# Reshaping a nanobody against a DUF6314 protein

A lone cysteine, followed by two prolines, marks a site of strands and loops on the target, a DUF6314 domain-containing protein from Rhodobacterales.

Target: MSLPRRLSDFEGHWSLTRTILDMQAGQVVQADGHTVLSPTEDGLIYDEEVTLRVPRQAEMKGTRRYLWHAAGEAIAINFDDGRYFHRLALGQAHASDHHDCPPDSYYAVYDFSAWPVWSVRWIVSGPRKSYEMSTEYRLR

Starting nanobody: EVQLQASGGGLVQAGGSLRLSCAASRSISSLYSMGWYRQAPGKQRELVASIDILGFLLYPDSVKGRFAISRDNAENTVYLQMNSLKPEDTAVYYCNTITSYLQQFWGQGTQVTVSS

Co-folded model of the target and the binder:
Amino acid sequence: MSLPRRLSDFEGHWSLTRTILDMQAGQVVQADGHTVLSPTEDGLIYDEEVTLRVPRQAEMKGTRRYLWHAAGEAIAINFDDGRYFHRLALGQAHASDHHDCPPDSYYAVYDFSAWPVWSVRWIVSGPRKSYEMSTEYRLR
Amino acid sequence: EVQLQASGGGLVQAGGSLRLSCAASRSISSLYSMGWYRQAPGKQRELVASIDILGFLLYPDSVKGRFAISRDNAENTVYLQMNSLKPEDTAVYYCNTITSYLQQFWGQGTQVTVSS
């Protein structure tokens, strides 16, 4: 069975596709682009660049950065300012965690069952929000 | 219930840089998003940069690579670094926030004028 076992298994250049289903607004947003996971002294830097296509709007460019660190049999994922975001357990085909930003809830479900193709699905709910964001990564 | 104070505008020559600041009256770490919009005379207000609670930065093509949004949670302030300015960037710039309840709040504008 091919599964990621350690932080370094993610290092490299990944193409990505993303679908955002906004159930509150009844809208589908598509994105594509890439992520580079680059080594540092303490772990990996996750750098994402995407083009977003929102219906009836000009294309937008998106970026984000996270800091990935080994944490036992898991990866701790922090925002670029070092605040904790969520945890990614390794050694199994599926992993989940959450990030609370009251009144909203953010849940992540990772799928490594087709490694090195992998995906994450974020499920976001709150008083005024209901959407999910699915991203699939493939080696470039 | 969020008050926003924008500052840092001014007159600059083409190719120059400016840094805009937007100070918020409450903690910005809990806001769903913050962003910068601009409006030139006779034109509709348009987004130029935003940052959301998950750290996602968003730009239209017209400013990507030239403008950078950032935030300082300790100072409750969002910044717009504008480099390689063009006369087409001349506008009133407004900062905006969207709360977790999707309420929008706007700051007063700050004028940016780019001379050729």
């Amino acid at each position: 069975m091919s599964l990621p076992r350690r932080l370094s298994d993610f290092e490299g250049h990944w193409s990505l596709t993303r679908t955002i289903l906004d159930m509150q607004a009844g809208q589908v947003v598509q994105a594509d682009g890439h992520t580079v996971l680059s080594p540092t002294e303490d772990g990996l830097i996750y750098d994402e660049e995407v083009t977003l296509r929102v219906p009836r709007q000009a294309e937008m460019k998106g970026t984000r950065r996270y800091l990935w660190h080994a944490a036992g049999e898991a990866i701790a994922i922090n925002f670029d300012d070092g605040r904790y975001f969520h945890r990614l357990a390794l050694g199994q085909a599926h992993a989940s965690d959450h990030h609370d930003c009251p009144p909203d809830s953010y849940y992540a479900v990772y799928d490594f069952s087709a490694w090195p193709v992998w995906s994450v699905r974020w499920i976001v709910s709150g008083p005024r929000k209901s959407y999910e964001m699915s991203t699939e990564y493939r080696l470039r | 219930e969020v008050q926003l104070q924008a500052s840092g505008g001014g007159l600059v020559q083409a190719g120059g840089s400016l840094r805009l600041s937007c100070a918020a009256s409450r903690s910005i770490s809990s806001l769903y998003s913050m962003g910068w919009y601009r409006q030139a005379p006779g034109k509709q207000r348009e987004l130029v940069a935003s940052i959301d609670i998950l750290g996602f930065l968003l730009y239209p093509d017209s400013v990507k690579g030239r403008f950078a949004i950032s935030r300082d949670n300790a100072e409750n302030t969002v910044y717009l670094q504008m480099n390689s300015l063009k006369p087409e960037d001349t506008a009133v710039y407004y900062c905006n926030t969207i709360t977790s309840y999707l309420q929008q709040f706007w700051g007063q504008g700050t004028q940016v004028t780019v001379s050729s």

Every structure and binding verdict here comes from computation, not experiment. Numbering is sequential along each chain, rather than by an antibody scheme. Each mutant is made from, and compared with, the best design so far, called the parent.

## Tyr59→Leu and Tyr101→Trp

Would these substitutions hurt how the nanobody sticks to the target?

Prediction: Yes, badly. In the parent, CDR2's Tyr59 pairs backbones with target Lys61, and CDR3's Tyr101 rests against target Pro103 and Pro127. The mutant cannot be placed reliably, leaving the cause unclear.

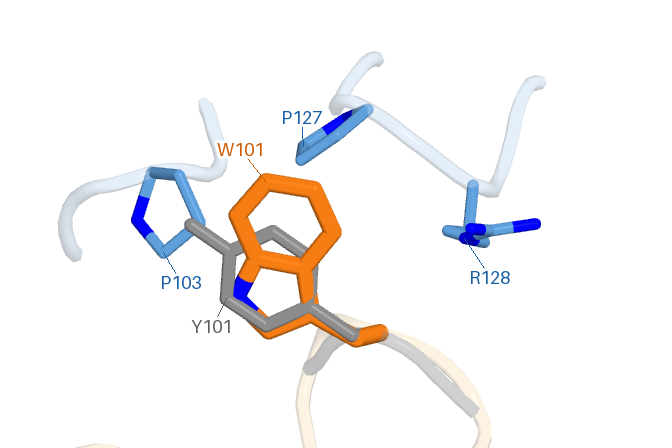
Tyr101→Trp near target Pro103, Pro127 and Arg128, with the old side chain gray, the new one orange and the target's residues blue. Each close-up shows one of several predicted models, with close polar atoms joined by dashes; only those that persist from model to model count as bonds in the text.

## Tyr101→Ile

Does this substitution make the nanobody a weaker binder?

Prediction: Yes, much weaker. Isoleucine leaves both target prolines and only grazes Arg128, while the binder's Ser100 loses its backbone hydrogen bond to target Lys129. A flat aromatic ring probably fits the prolines better than a branched chain.

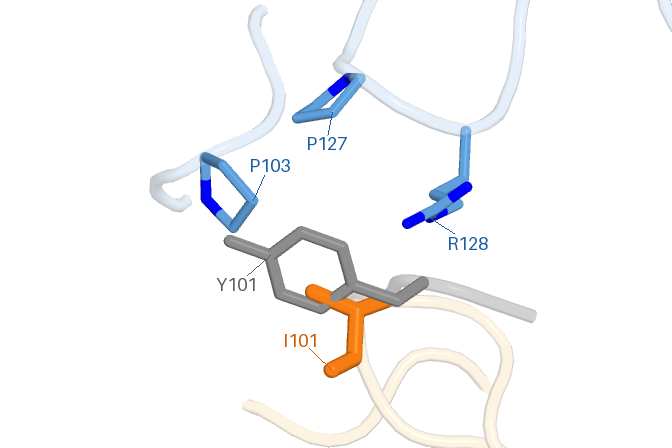
Tyr101→Ile near target Pro103, Pro127 and Arg128.

## Leu58→Tyr and Ser100→Lys

Is the binder improved by this pair?

Prediction: It appears not; binding worsens sharply. The parent's Leu58, in CDR2, lies against target Leu52 and Met60, and its Ser100, in CDR3, against target Pro103. Larger residues might crowd either spot, but no dependable pose emerges to show this.

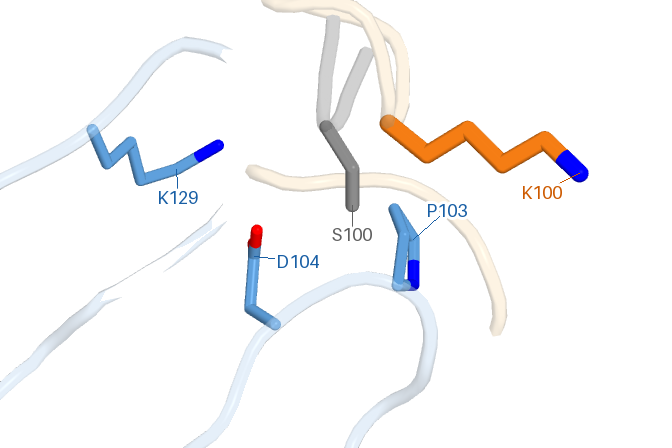
Ser100→Lys, laid onto the parent's pose, near target Pro103, Asp104 and Lys129.

## Ile53→Arg and Leu57→Lys

Are these CDR2 substitutions a gain or a loss for binding?

Prediction: Seemingly a gain, and this mutant becomes the parent. Ile53 touches target Cys101 and Tyr106. Arginine gives up Tyr106 but keeps Cys101, hydrogen-bonds to its backbone and forms a salt bridge with target Asp104. Lys57 preserves the backbone pairing with target Thr63.

The new polar contacts may outweigh two losses elsewhere, the binder's Phe56 against target Leu52 and the Ser100 hydrogen bond, though neither substitution is tested alone.

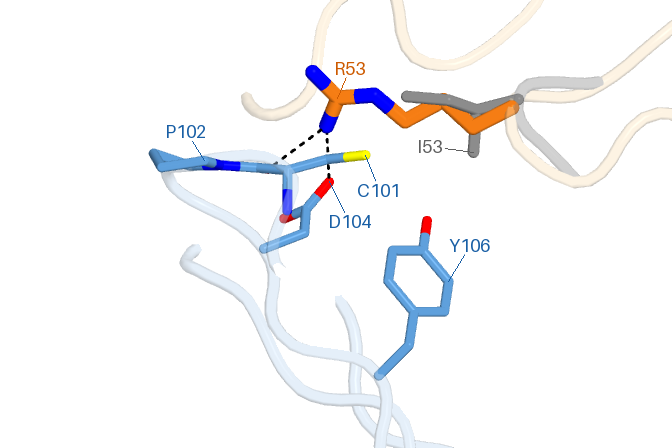
Ile53→Arg near target Cys101, Pro102, Asp104 and Tyr106.

## Leu102→Gly

Would this CDR3 substitution hurt the binder's hold?

Prediction: No, it should help, and it is carried forward. Leucine leans on target Arg128, which glycine hardly reaches, and framework Leu47 loses contact with target Met60. These contacts do not explain the gain.

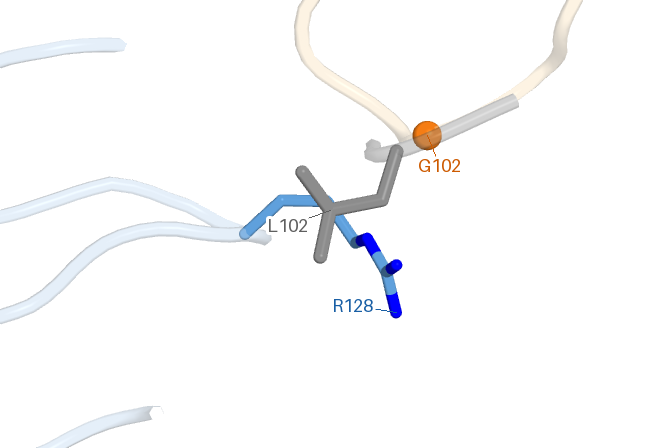
Leu102→Gly near target Arg128.

## Leu54→Pro and Ser100→Pro

Do these prolines weaken binding?

Prediction: Yes, they do. CDR2's Leu54 nestles against target Phe79, Phe85 and Tyr106, and its backbone hydrogen-bonds to target Tyr66. Pro54 keeps only Phe79 and Tyr106, while Pro100 still touches target Pro103. The lost contacts or a stiffer backbone in either loop could be responsible.

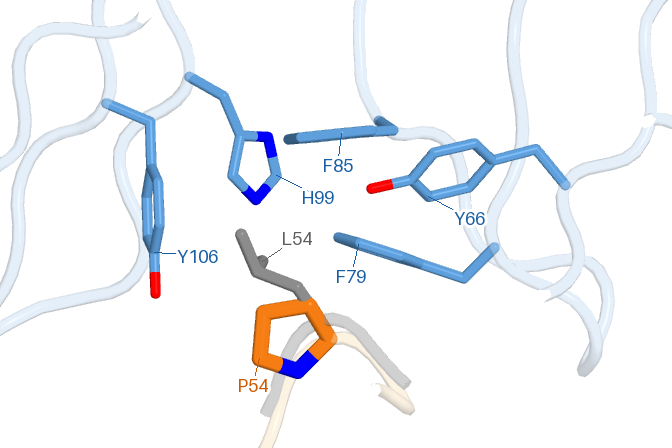
Leu54→Pro near target Tyr66, Phe79, Phe85, His99 and Tyr106.

## Ser100→Asp and Tyr101→Leu

Is the binder improved by these CDR3 substitutions?

Prediction: It appears not; binding worsens. Asp100 only brushes target Pro103 and Arg128. Leu101 trades both proline contacts for a backbone hydrogen bond to Arg128, and the binder's Leu54 loses its bond to target Tyr66. Losing the ring plausibly contributes, as with isoleucine.

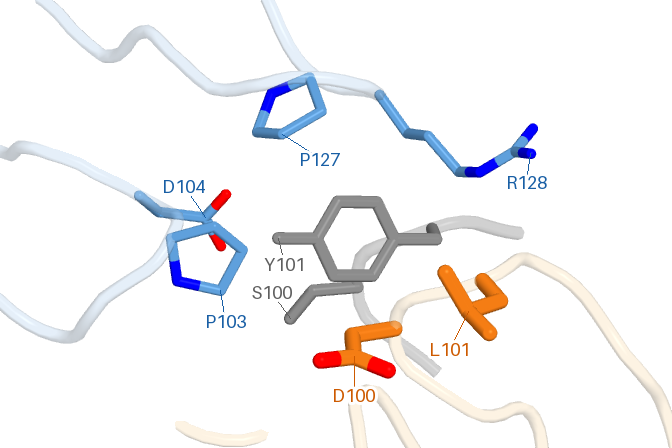
Ser100→Asp and Tyr101→Leu near target Pro103, Asp104, Pro127 and Arg128.

## Leu54→Ser

Is this mutant a gain or a loss?

Prediction: Seemingly a loss. Serine retains target Phe79 but loses Phe85, Tyr106 and the Tyr66 bond; it is probably too small and polar for this aromatic cluster. The binder's Arg53 also stops packing against target Cys101. New links from Arg53's backbone to target Arg83 and from framework Arg71 to target Asp81 apparently fail to compensate.

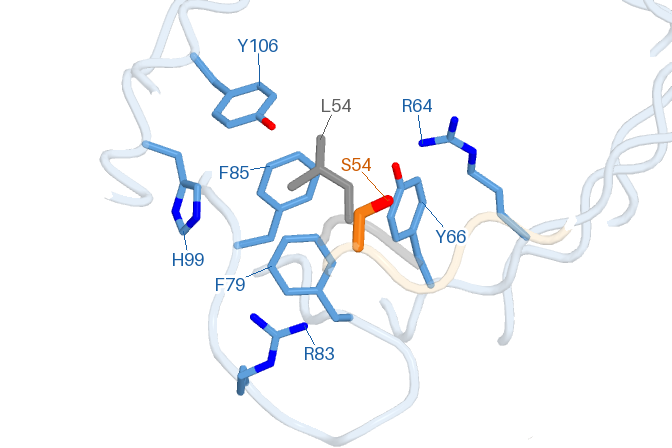
Leu54→Ser near target Tyr66, Phe79, Phe85 and Tyr106.

## Leu58→Arg and Tyr59→Trp

Would this CDR2 pair hurt binding?

Prediction: Yes, it is expected to. Arg58 still lies against target Leu52 and Met60. Trp59 keeps the backbone pairing and adds packing against target Lys61, Gly62 and Thr63. The contacts show no obvious loss, though placing a charge on a hydrophobic patch may be costly.

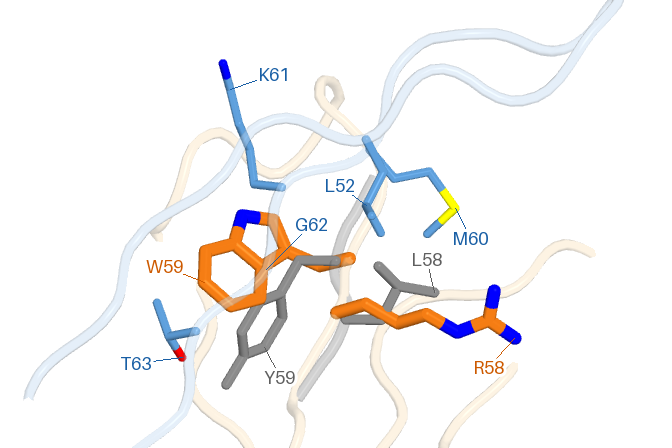
Leu58→Arg and Tyr59→Trp near target Leu52, Met60, Lys61, Gly62 and Thr63.

## Ser100→Gly and Tyr101→Phe

Does this pair make a weaker binder?

Prediction: Yes, weaker. Phe101 keeps both target prolines, but Gly100 only skims Pro103, Pro127 and Arg128. Looser packing, added flexibility or the missing tyrosine hydroxyl could each matter.

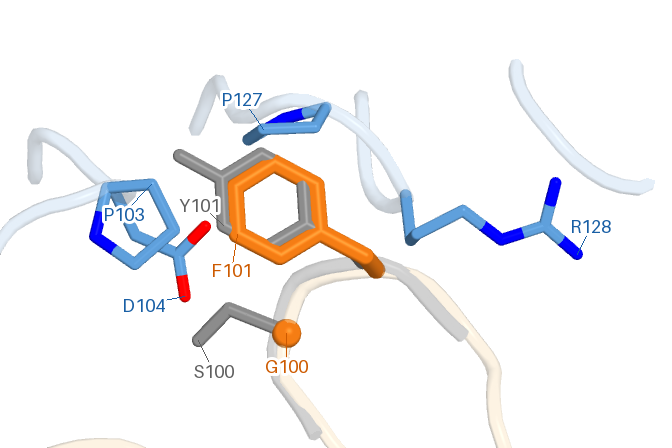
Ser100→Gly and Tyr101→Phe near target Pro103, Asp104, Pro127 and Arg128.

## Ser29→Leu and Tyr32→Asp

Is the binder improved by these CDR1 substitutions?

Prediction: It appears so, and both pass into the parent. Ser29 has no lasting contact, whereas leucine rests on target Arg83. Asp32 replaces tyrosine's packing against target Lys129 with a salt bridge, despite the like charge of target Asp104 nearby. Either substitution, or both, could supply the gain.

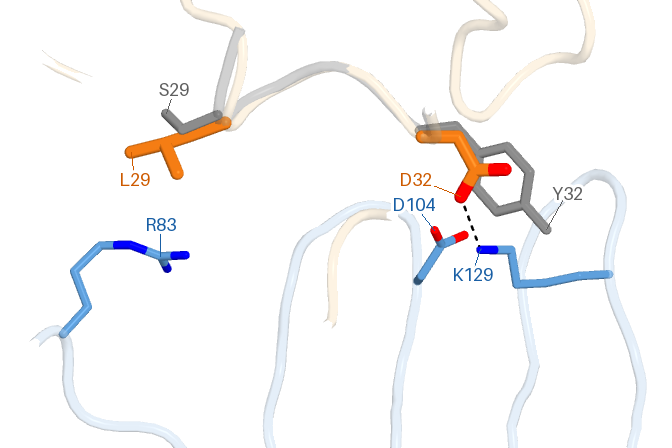
Ser29→Leu and Tyr32→Asp near target Arg83, Asp104 and Lys129.

## Gln104→Glu

Is this CDR3 substitution a gain or a loss?

Prediction: Seemingly neither, so the parent stays. Neither side chain makes steady contact with the target, which probably leaves the added charge little to act on.

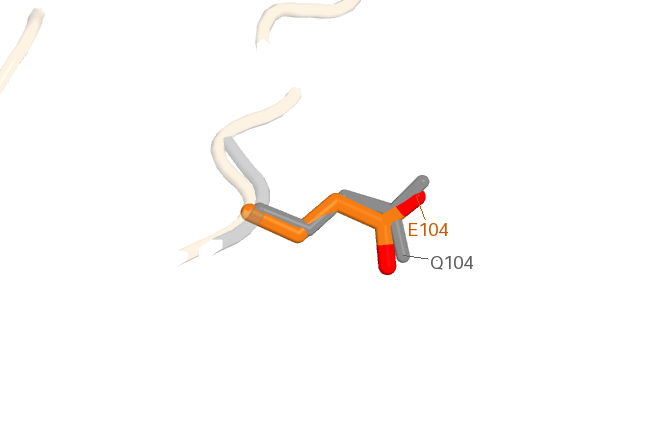
Gln104→Glu, with no target residue close enough to be drawn.

## Gly55→Leu

Would this CDR2 substitution hurt binding?

Prediction: No, likely no real effect, and it is not kept. Glycine grazes target Thr63 and Arg64, while leucine reaches Phe79 and Asp81. Target Arg128 also gains a salt bridge from the binder's Asp32 and packing from its Ile98. Why the extra contacts bring no benefit is unclear.

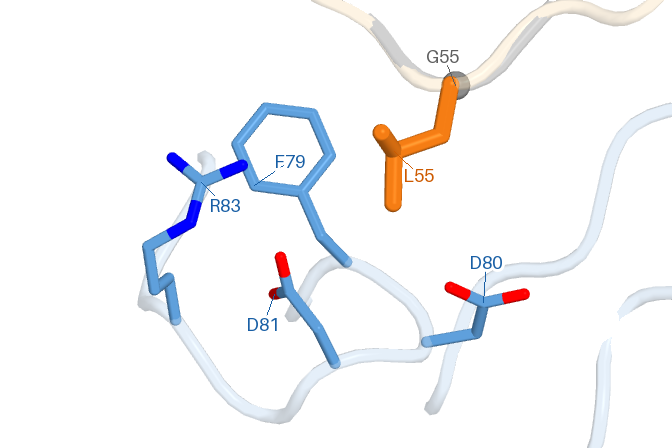
Gly55→Leu near target Phe79, Asp80, Asp81 and Arg83.

## Arg53→Ile and Lys57→Arg

Do these substitutions weaken the binder?

Prediction: No, binding is about unchanged, and the parent stands. Ile53 still touches target Cys101 but lacks arginine's salt bridge to Asp104 and hydrogen bonds to the Cys101 and Pro102 backbone. Arg57 keeps the pairing with target Thr63 and adds a salt bridge to Asp80. One bridge may offset the other.

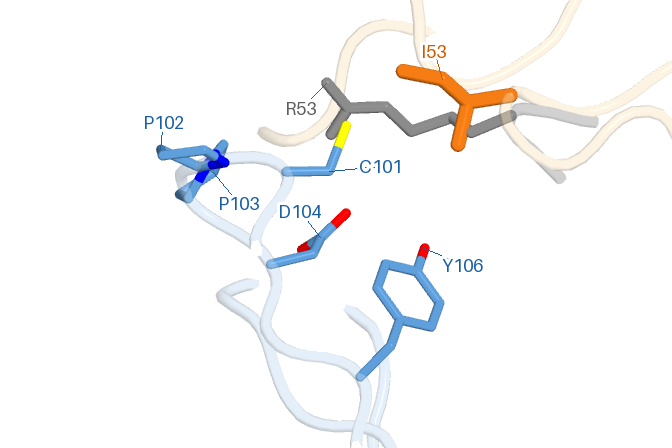
Arg53→Ile near target Cys101, Pro102, Pro103, Asp104 and Tyr106.

## Leu54→Thr and Leu58→Val

Is the binder improved by this pair?

Prediction: It appears not; little changes, and neither is kept. Thr54 holds target Phe79 and Tyr106 but loses Phe85 and the Tyr66 bond, so those two contacts seem dispensable here. Val58 still covers target Leu52 and Met60. The binder's Phe56 regains Leu52 and its Asp61 no longer sits near target Glu59, a like charge; both shifts may compensate.

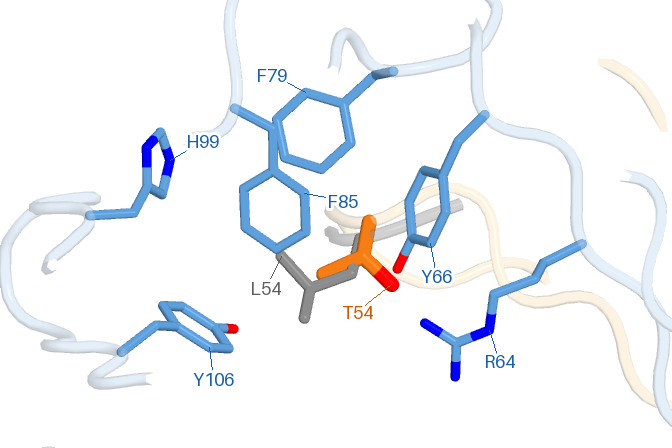
Leu54→Thr near target Tyr66, Phe79, Phe85 and Tyr106.

## The best design

The best design carries Ser29→Leu, Tyr32→Asp, Ile53→Arg, Leu57→Lys and Leu102→Gly. It is predicted to bind far better than the starting nanobody, with a confidently modelled interface.

Final nanobody: EVQLQASGGGLVQAGGSLRLSCAASRSILSLDSMGWYRQAPGKQRELVASIDRLGFKLYPDSVKGRFAISRDNAENTVYLQMNSLKPEDTAVYYCNTITSYGQQFWGQGTQVTVSS

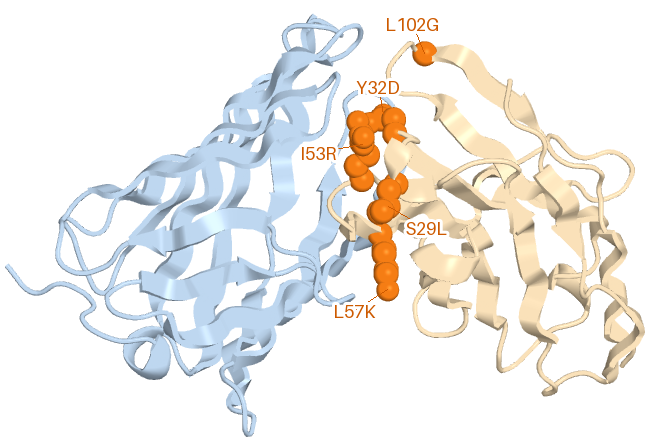
The whole final complex, with the target pale blue, the binder pale orange and side chains that differ from the start as orange spheres.

## What this target wants

The predictions favor a CDR2 whose backbone at 57 and 59 pairs with target Thr63 and Lys61, with Phe56 lying across target Val50 and Gly62 to Arg64. They favor leucine at binder position 54 for the aromatic cluster and at 58 for the Leu52–Met60 patch, although threonine and valine are tolerated together.

Around this core, the favored designs pair charges: binder Asp32 with target Lys129, and either binder Arg53 with target Asp104 or binder Arg57 with target Asp80. Binder Leu29 adds packing against target Arg83. In CDR3, the preference is for Ser100, Tyr101 against the two target prolines, and glycine over leucine at 102.

The clearest substitutions to avoid are Tyr101→Ile and Leu54→Ser, each predicted to weaken binding alone. Proline at 54, tyrosine or arginine at 58, and the replacements tried at 59 and 100 also warrant caution, though each fares poorly only as part of a pair.